# Engineering an antibody Fv against a Chlamydiota DUF721 domain-containing protein

Target sequence: MGKPYSRTPRYYDGTGVTTHRINDLLPDVLSKIGEVYQQRSDLILTMWPSIIGPKLAAMTQAVSFSEGVLVVKVKNSTLYSLLSQNDKPRILSQLRQKFPHVEIKTISFRIG

Starting Fv, with heavy (H:) and light (L:) chains each numbered sequentially: VH: QVQLVQSGAELKKPGSSVKVSCKASGYNFLSNVINWVKQAPGQGLEWIGRILPDLDLIHYNQDFKDKATLTVDKSTNTAYMELSSLRSEDTAVYYCARGKYYISADWGQGTLVTVSS VL: DIQMTQSPSTLSASVGDRVTITCKASENVGDILSWYQQKPGKAPKLLIYGASKLHTGVPSRFSGSGSGTDFTLTISSLQPDDFATYYCGQNNNFPLTFGQGTKVEVK

A model of the two together, with the target as the first chain:
Amino acid sequence: MGKPYSRTPRYYDGTGVTTHRINDLLPDVLSKIGEVYQQRSDLILTMWPSIIGPKLAAMTQAVSFSEGVLVVKVKNSTLYSLLSQNDKPRILSQLRQKFPHVEIKTISFRIG
Amino acid sequence: QVQLVQSGAELKKPGSSVKVSCKASGYNFLSNVINWVKQAPGQGLEWIGRILPDLDLIHYNQDFKDKATLTVDKSTNTAYMELSSLRSEDTAVYYCARGKYYISADWGQGTLVTVSS
Amino acid sequence: DIQMTQSPSTLSASVGDRVTITCKASENVGDILSWYQQKPGKAPKLLIYGASKLHTGVPSRFSGSGSGTDFTLTISSLQPDDFATYYCGQNNNFPLTFGQGTKVEVK
């Protein structure tokens, strides 16, 4: 039974080949999307000092960004109150403007 | 009840300095930002800077960094703004205001500083 | 620095009129915008914060809208107490900046 063996092109009209190549490329595309997302997450952490400014950066540390939540450690309880109760909307607005393609839901300030 | 009471009007000569006070009561002075705002006669509002008293953490408007010095006296719950090298352009009413962003900023009554030769 | 431009500079109106004041920011300020009322010889008084949130004790005839760069303060039915100068102010970026003011005066 070798009849369809030589007659059946793998990608007739390019459709079979195109479909197979699309399926072969899908894992690579998903991997690249994951890499871009991870790089943008790391960039947010690295860019925290420039967003918050040098005076506040010296007393804070951006420690993680996951599922839209940026976690920031704050060394002083008075500064925690300032950031959480007074400055948070401004900082969140600036983050969203700087990273318009990243969903930033909120900032979680923690003392530590 | 929140109150910000400022020092009285000042008449100054060019080249001198002035220190305006803002005594706070009715809230936690140490953990709340005090803003300073200039309003020249017939003009709008211009932000000078803010200070967080507990940490002496100051943000200046760059236009005022060589003109204004913000300080606090924690023992008397009093904020100060000193203006140096006074010129006629420094003639204005100066306000202190509590810096609550989503709640009304409580404002002092204003201090008129007049600079004339 | 973010420049805030208000329109109009002066507005003549009668009691009962609907008054609209606009404020344009030179850069995106999100919704980090406040509106203030000032009467001669008095300190400014907060009306609206967060672009649209009414400060405690402010009459409901005042409302705010907008985000980004374009903002509006509306007084639905002007009262005698509302003749004053109005300022917008952004707290999104340092330095904090204000519009030049809009004087609402008796027609």

All structures and outcomes here were computed, and none was confirmed by experiment.

## CDR-L3 and its neighbouring loops

The first mutant, L:N92→V with L:F94→K, scored far below the starting design. In CDR-L3, L:N92 had hydrogen-bonded to target S93 and, through its backbone, to Q94, while L:F94 lay against R90 (target residues carry no prefix). The mutant could not be placed reliably, so its contacts were unknown. Valine cannot form a side-chain hydrogen bond, and lysine may have been repelled by R90.

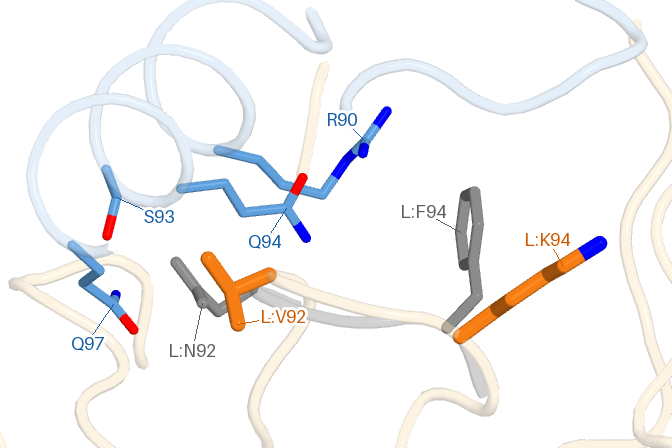
L:N92→V and L:F94→K are overlaid on the earlier pose near R90, S93, Q94 and Q97, with old side chains gray, new ones orange and target residues blue. In every panel, a dashed line is a polar contact in that particular model; the text counts only contacts that most of the models share.

Pairing H:L57→F with L:G30→H was predicted to destabilize the complex severely. H:L57 in CDR-H2 had rested on target loop residues K55 and L56, and L:G30 in CDR-L1 had grazed S93 and Q97. Both swaps added bulk, but no dependable pose emerged to show whether crowding was responsible.

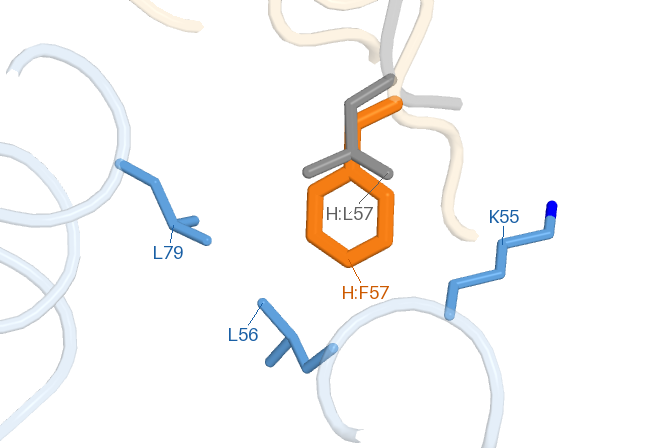
H:L57→F is shown beside K55, L56 and L79.

With H:Y102→G and L:N91→W, predicted affinity rose, and this mutant replaced the start as the working design. The tryptophan packed against R90, which the asparagine had scarcely reached. In CDR-H3, glycine gave up the tyrosine's contact with P89, and H:Y101 lost its backbone hydrogen bond to N86. An aromatic ring suits arginine's flat charged group, and glycine frees a loop to bend, so either swap could have helped.

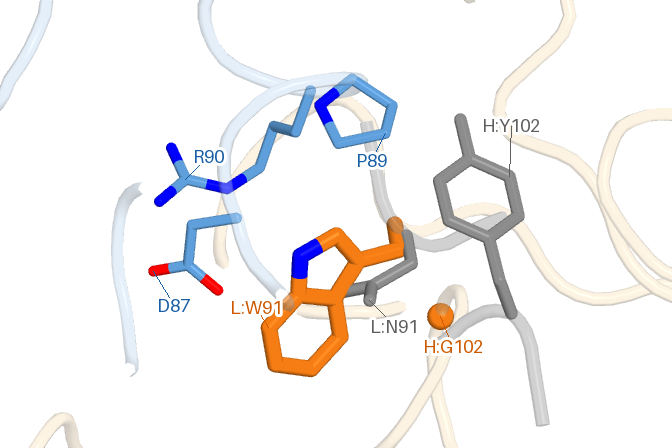
L:N91→W and H:Y102→G appear with D87, P89 and R90.

The combination of L:V29→P and L:N92→G greatly underperformed the working design in silico. Proline, like valine, only brushed S93 and Q97. Glycine kept the backbone bond to Q94 but lost the side-chain bond to S93, while L:N28 stopped packing against Q97 and L:I32 against S93. New contacts from L:W91 and L:N93 apparently could not offset this looser hold on the target helix.

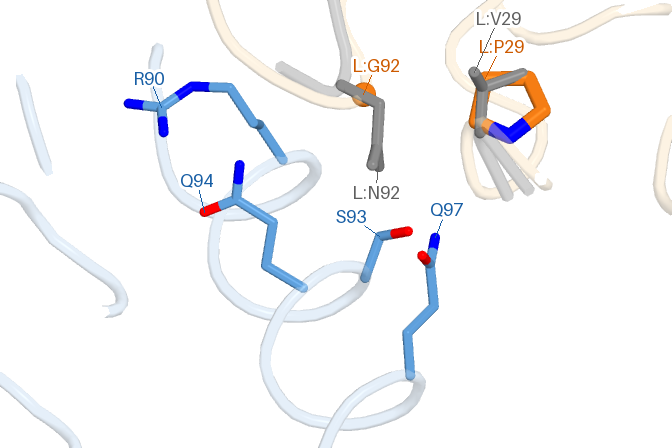
L:N92→G and L:V29→P are drawn near R90, S93, Q94 and Q97.

Introducing H:L55→V and L:F94→L made predicted affinity fall sharply. The shorter valine nearly lost touch with N76, and leucine did not maintain the phenylalanine's contact with R90. Although H:Y101 regained its bond to N86 and L:W91 reached P89, the lost packing probably mattered more.

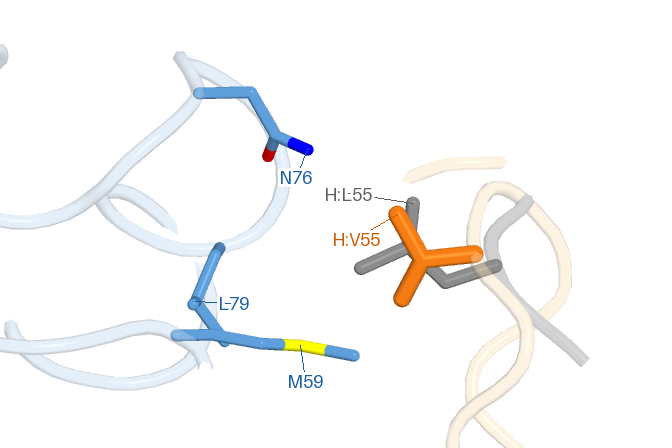
H:L55→V is shown among M59, N76 and L79.

## The CDR1 loops and the surface around N86

A mutant carrying H:S31→T and L:I32→V scored above the working design and took its place. In CDR-H1, threonine, larger by a methyl group, packed against T78, which serine had only skimmed. In CDR-L1, valine retained R90 but let go of P89 and S93. Elsewhere, H:L55 reached T78, and the backbones of H:K100 and H:Y101 bonded to N86. The heavy chain may have settled closer, though neither swap was tested alone.

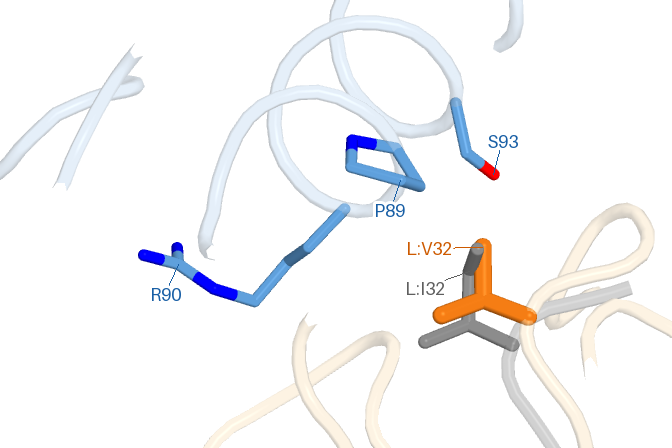
L:I32→V appears beside P89, R90 and S93.

Together, H:G102→N and L:F94→L were far inferior by the score. The glycine backbone had by now formed a hydrogen bond to N86, whereas asparagine made only marginal contact there. Leucine again failed to hold R90, suggesting that this site needed a flat ring and that hydrophobicity alone was insufficient.

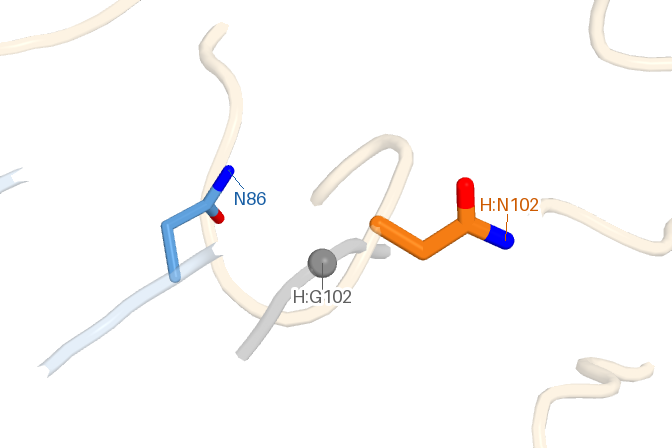
H:G102→N is drawn with N86.

The swaps H:N32→Y, H:D54→E, H:L57→F and L:N92→L were predicted to destabilize the complex greatly. Tyrosine gained a hydrogen bond to Q85, glutamate preserved the contacts with T78, and phenylalanine still lay on K55 and L56. L:L92 packed against S93 and Q94 but could not hydrogen-bond to S93. In addition, H:L55 left T78 and H:G102 lost its bond to N86. These losses were plausible causes, although the mixed changes singled out none.

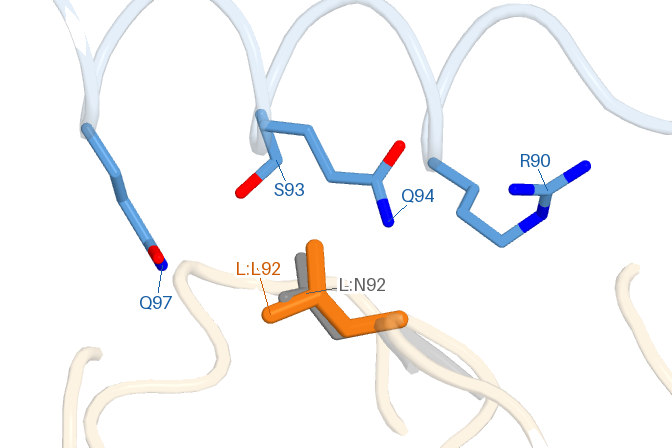
L:N92→L is shown near R90, S93, Q94 and Q97.

## CDR-H3, CDR-H2 and their light-chain partners

For H:Y101→I, H:G102→F, H:I103→M and L:G30→F, predicted affinity fell steeply. L:F30 spread across S93, R96 and Q97, while L:N28 lost its packing against Q97. In CDR-H3, the backbone bonds from H:101 and H:102 to N86 disappeared, and methionine, like isoleucine before it, found no lasting partner. Added hydrophobic surface seemed a poor exchange for those polar contacts.

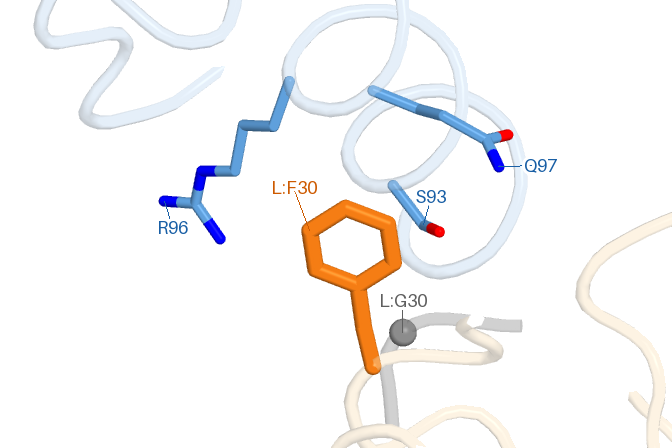
L:G30→F appears with S93, R96 and Q97.

The mutant combining H:R50→K, H:L55→I, H:L57→M and H:G102→P scored far below the working design. Lysine kept the positive charge but not arginine's salt bridge to D87. H:I55 met M59 instead of N76 and T78, and H:M57 held L56 without K55. Proline, which lacks a backbone NH, lost the bond to N86, as did H:K100 and H:Y101, although H:G99 gained one. Disruption of both loops probably contributed.

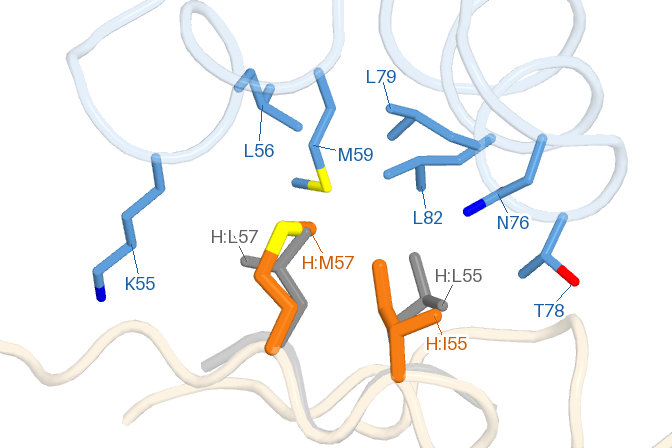
H:L57→M and H:L55→I are drawn among K55, L56, M59, N76 and T78.

With H:D56→E, H:I103→S, L:W91→G and L:N93→E, the Fv outperformed the working design in silico, and all four swaps were carried forward. H:E56 remained without a steady partner, L:E93 still only grazed R90 and Q94, and H:S103 just reached N86. Glycine removed the tryptophan, which by then lay against P89. The gains appeared elsewhere: H:V33 packed against L82, L:V32 against P89, and H:Y101 formed a backbone-to-backbone hydrogen bond with Q85. Smaller side chains may have let neighbouring residues seat more closely.

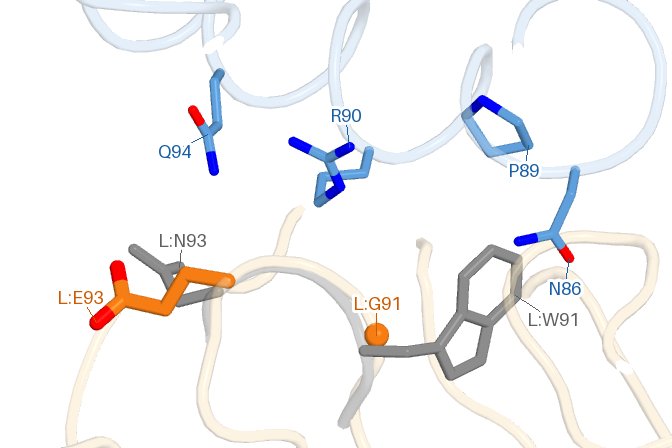
L:W91→G and L:N93→E are shown with N86, P89, R90 and Q94.

Within CDR-H3, H:G99→Y and H:G102→S produced a mutant that was greatly inferior by the score. Tyrosine merely brushed N86 and D87, adding little to glycine's contact. Serine still bonded to N86, but H:Y101 lost its backbone bonds to Q85 and N86. Giving these glycines side chains may have distorted the loop.

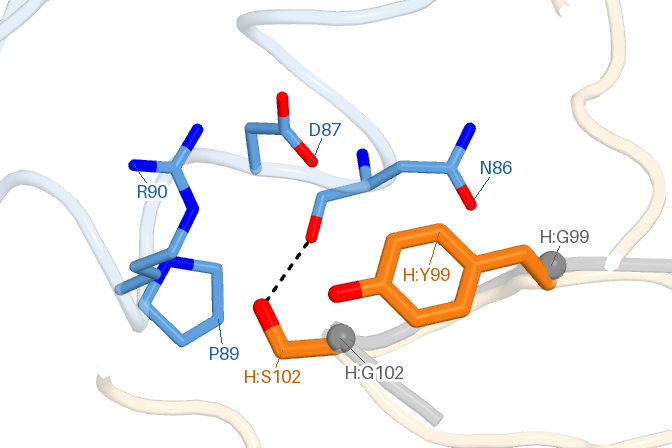
H:G102→S and H:G99→Y appear near N86, D87, P89 and R90.

Predicted affinity under H:V33→R and H:Y101→W fell far below that of the working design. H:V33 had packed against L82, and H:Y101 had engaged Q85 and N86 through its backbone. The mutant's placement was too uncertain to reveal new contacts, though a long, charged arginine seemed ill suited to the nonpolar L82.

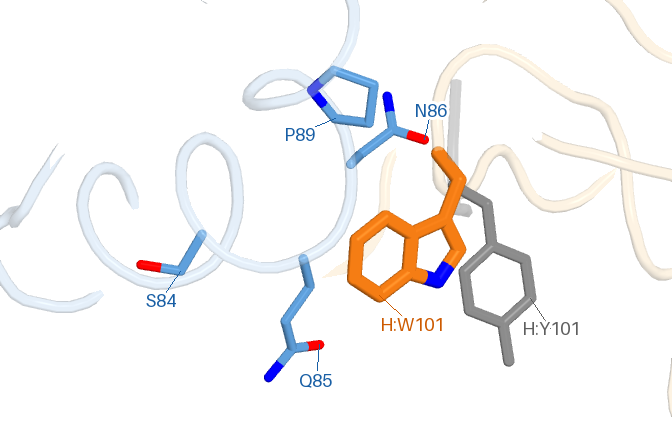
H:Y101→W is overlaid on the earlier pose beside S84, Q85, N86 and P89.

The set H:R50→I, H:L57→Y, H:G99→N and H:S103→T underperformed by a wide margin in silico. Isoleucine could not reproduce the salt bridge to D87, tyrosine enlarged the residue facing K55 and L56, and the other swaps added bulk near N86. Without a trustworthy pose, the missing salt bridge remained only a likely contributor.

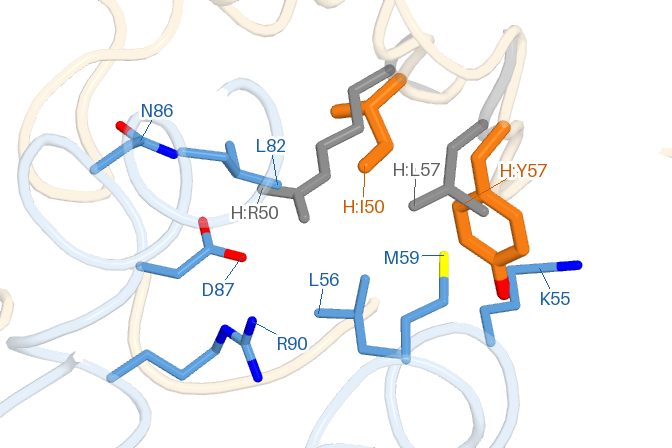
H:L57→Y and H:R50→I are superimposed on the earlier pose near K55, L56, D87 and R90.

A mutant with H:T31→N, H:D54→E, H:K100→Y and L:F94→Y scored below the working design. H:N31 touched S81 as well as T78, H:Y100 kept the backbone bond to N86, and L:Y94 stayed against R90. However, glutamate this time lost the hydrogen bond to T78, H:L55 slipped off T78, and H:Y101 exchanged its backbone bond with Q85 for packing. The weakened hydrogen bonding may explain the decline.

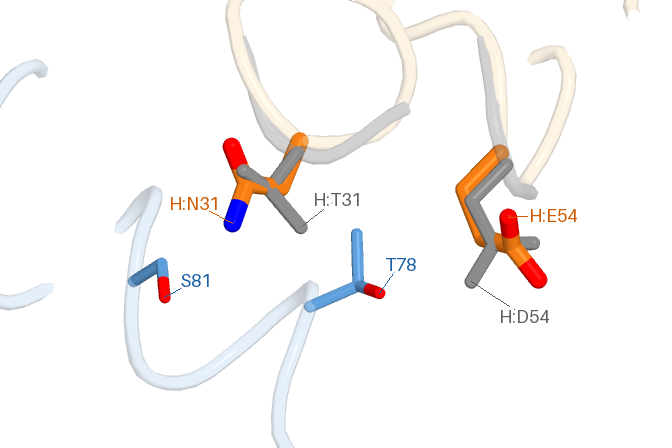
H:T31→N and H:D54→E are drawn beside T78 and S81.

## The whole interface

The best design carried H:S31→T, H:D56→E, H:Y102→G, H:I103→S, L:I32→V, L:N91→G and L:N93→E. It scored far above the start, and its interface was modelled with confidence.

Final sequence: VH: QVQLVQSGAELKKPGSSVKVSCKASGYNFLTNVINWVKQAPGQGLEWIGRILPDLELIHYNQDFKDKATLTVDKSTNTAYMELSSLRSEDTAVYYCARGKYGSSADWGQGTLVTVSS VL: DIQMTQSPSTLSASVGDRVTITCKASENVGDVLSWYQQKPGKAPKLLIYGASKLHTGVPSRFSGSGSGTDFTLTISSLQPDDFATYYCGQGNEFPLTFGQGTKVEVK

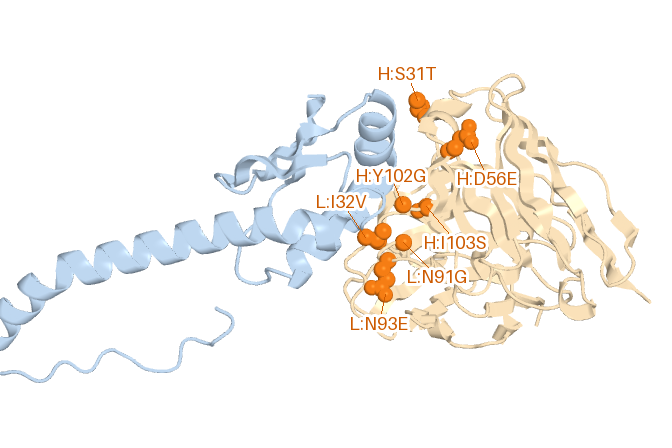
The whole final complex shows the target in pale blue, the binder in pale orange and side chains differing from the start as orange spheres.

Because swaps always came in groups, preferences at single positions remained inferences. In CDR-H2, the predictions favored arginine at H:50 to pair with D87, aspartate at H:54 to hydrogen-bond with T78, and leucines at H:55 and H:57 against T78, K55 and L56. H:T31, H:V33 and the unvaried H:L52 completed the packing around T78 and L82.

In CDR-H3, they favored a compact loop offering its backbone to Q85 and N86, with glycine at H:99 and H:102, tyrosine at H:101 and a small residue at H:103. On the light chain, they favored a polar asparagine at L:92 for S93 and Q97, an aromatic ring at L:94 for R90, and modest side chains at L:32 and L:91, with L:N28 also holding Q97.

The predictions disfavored replacing the CDR-H3 glycines, breaking the D87 salt bridge, removing the ring at L:94, and trading hydrogen bonds for hydrophobic bulk.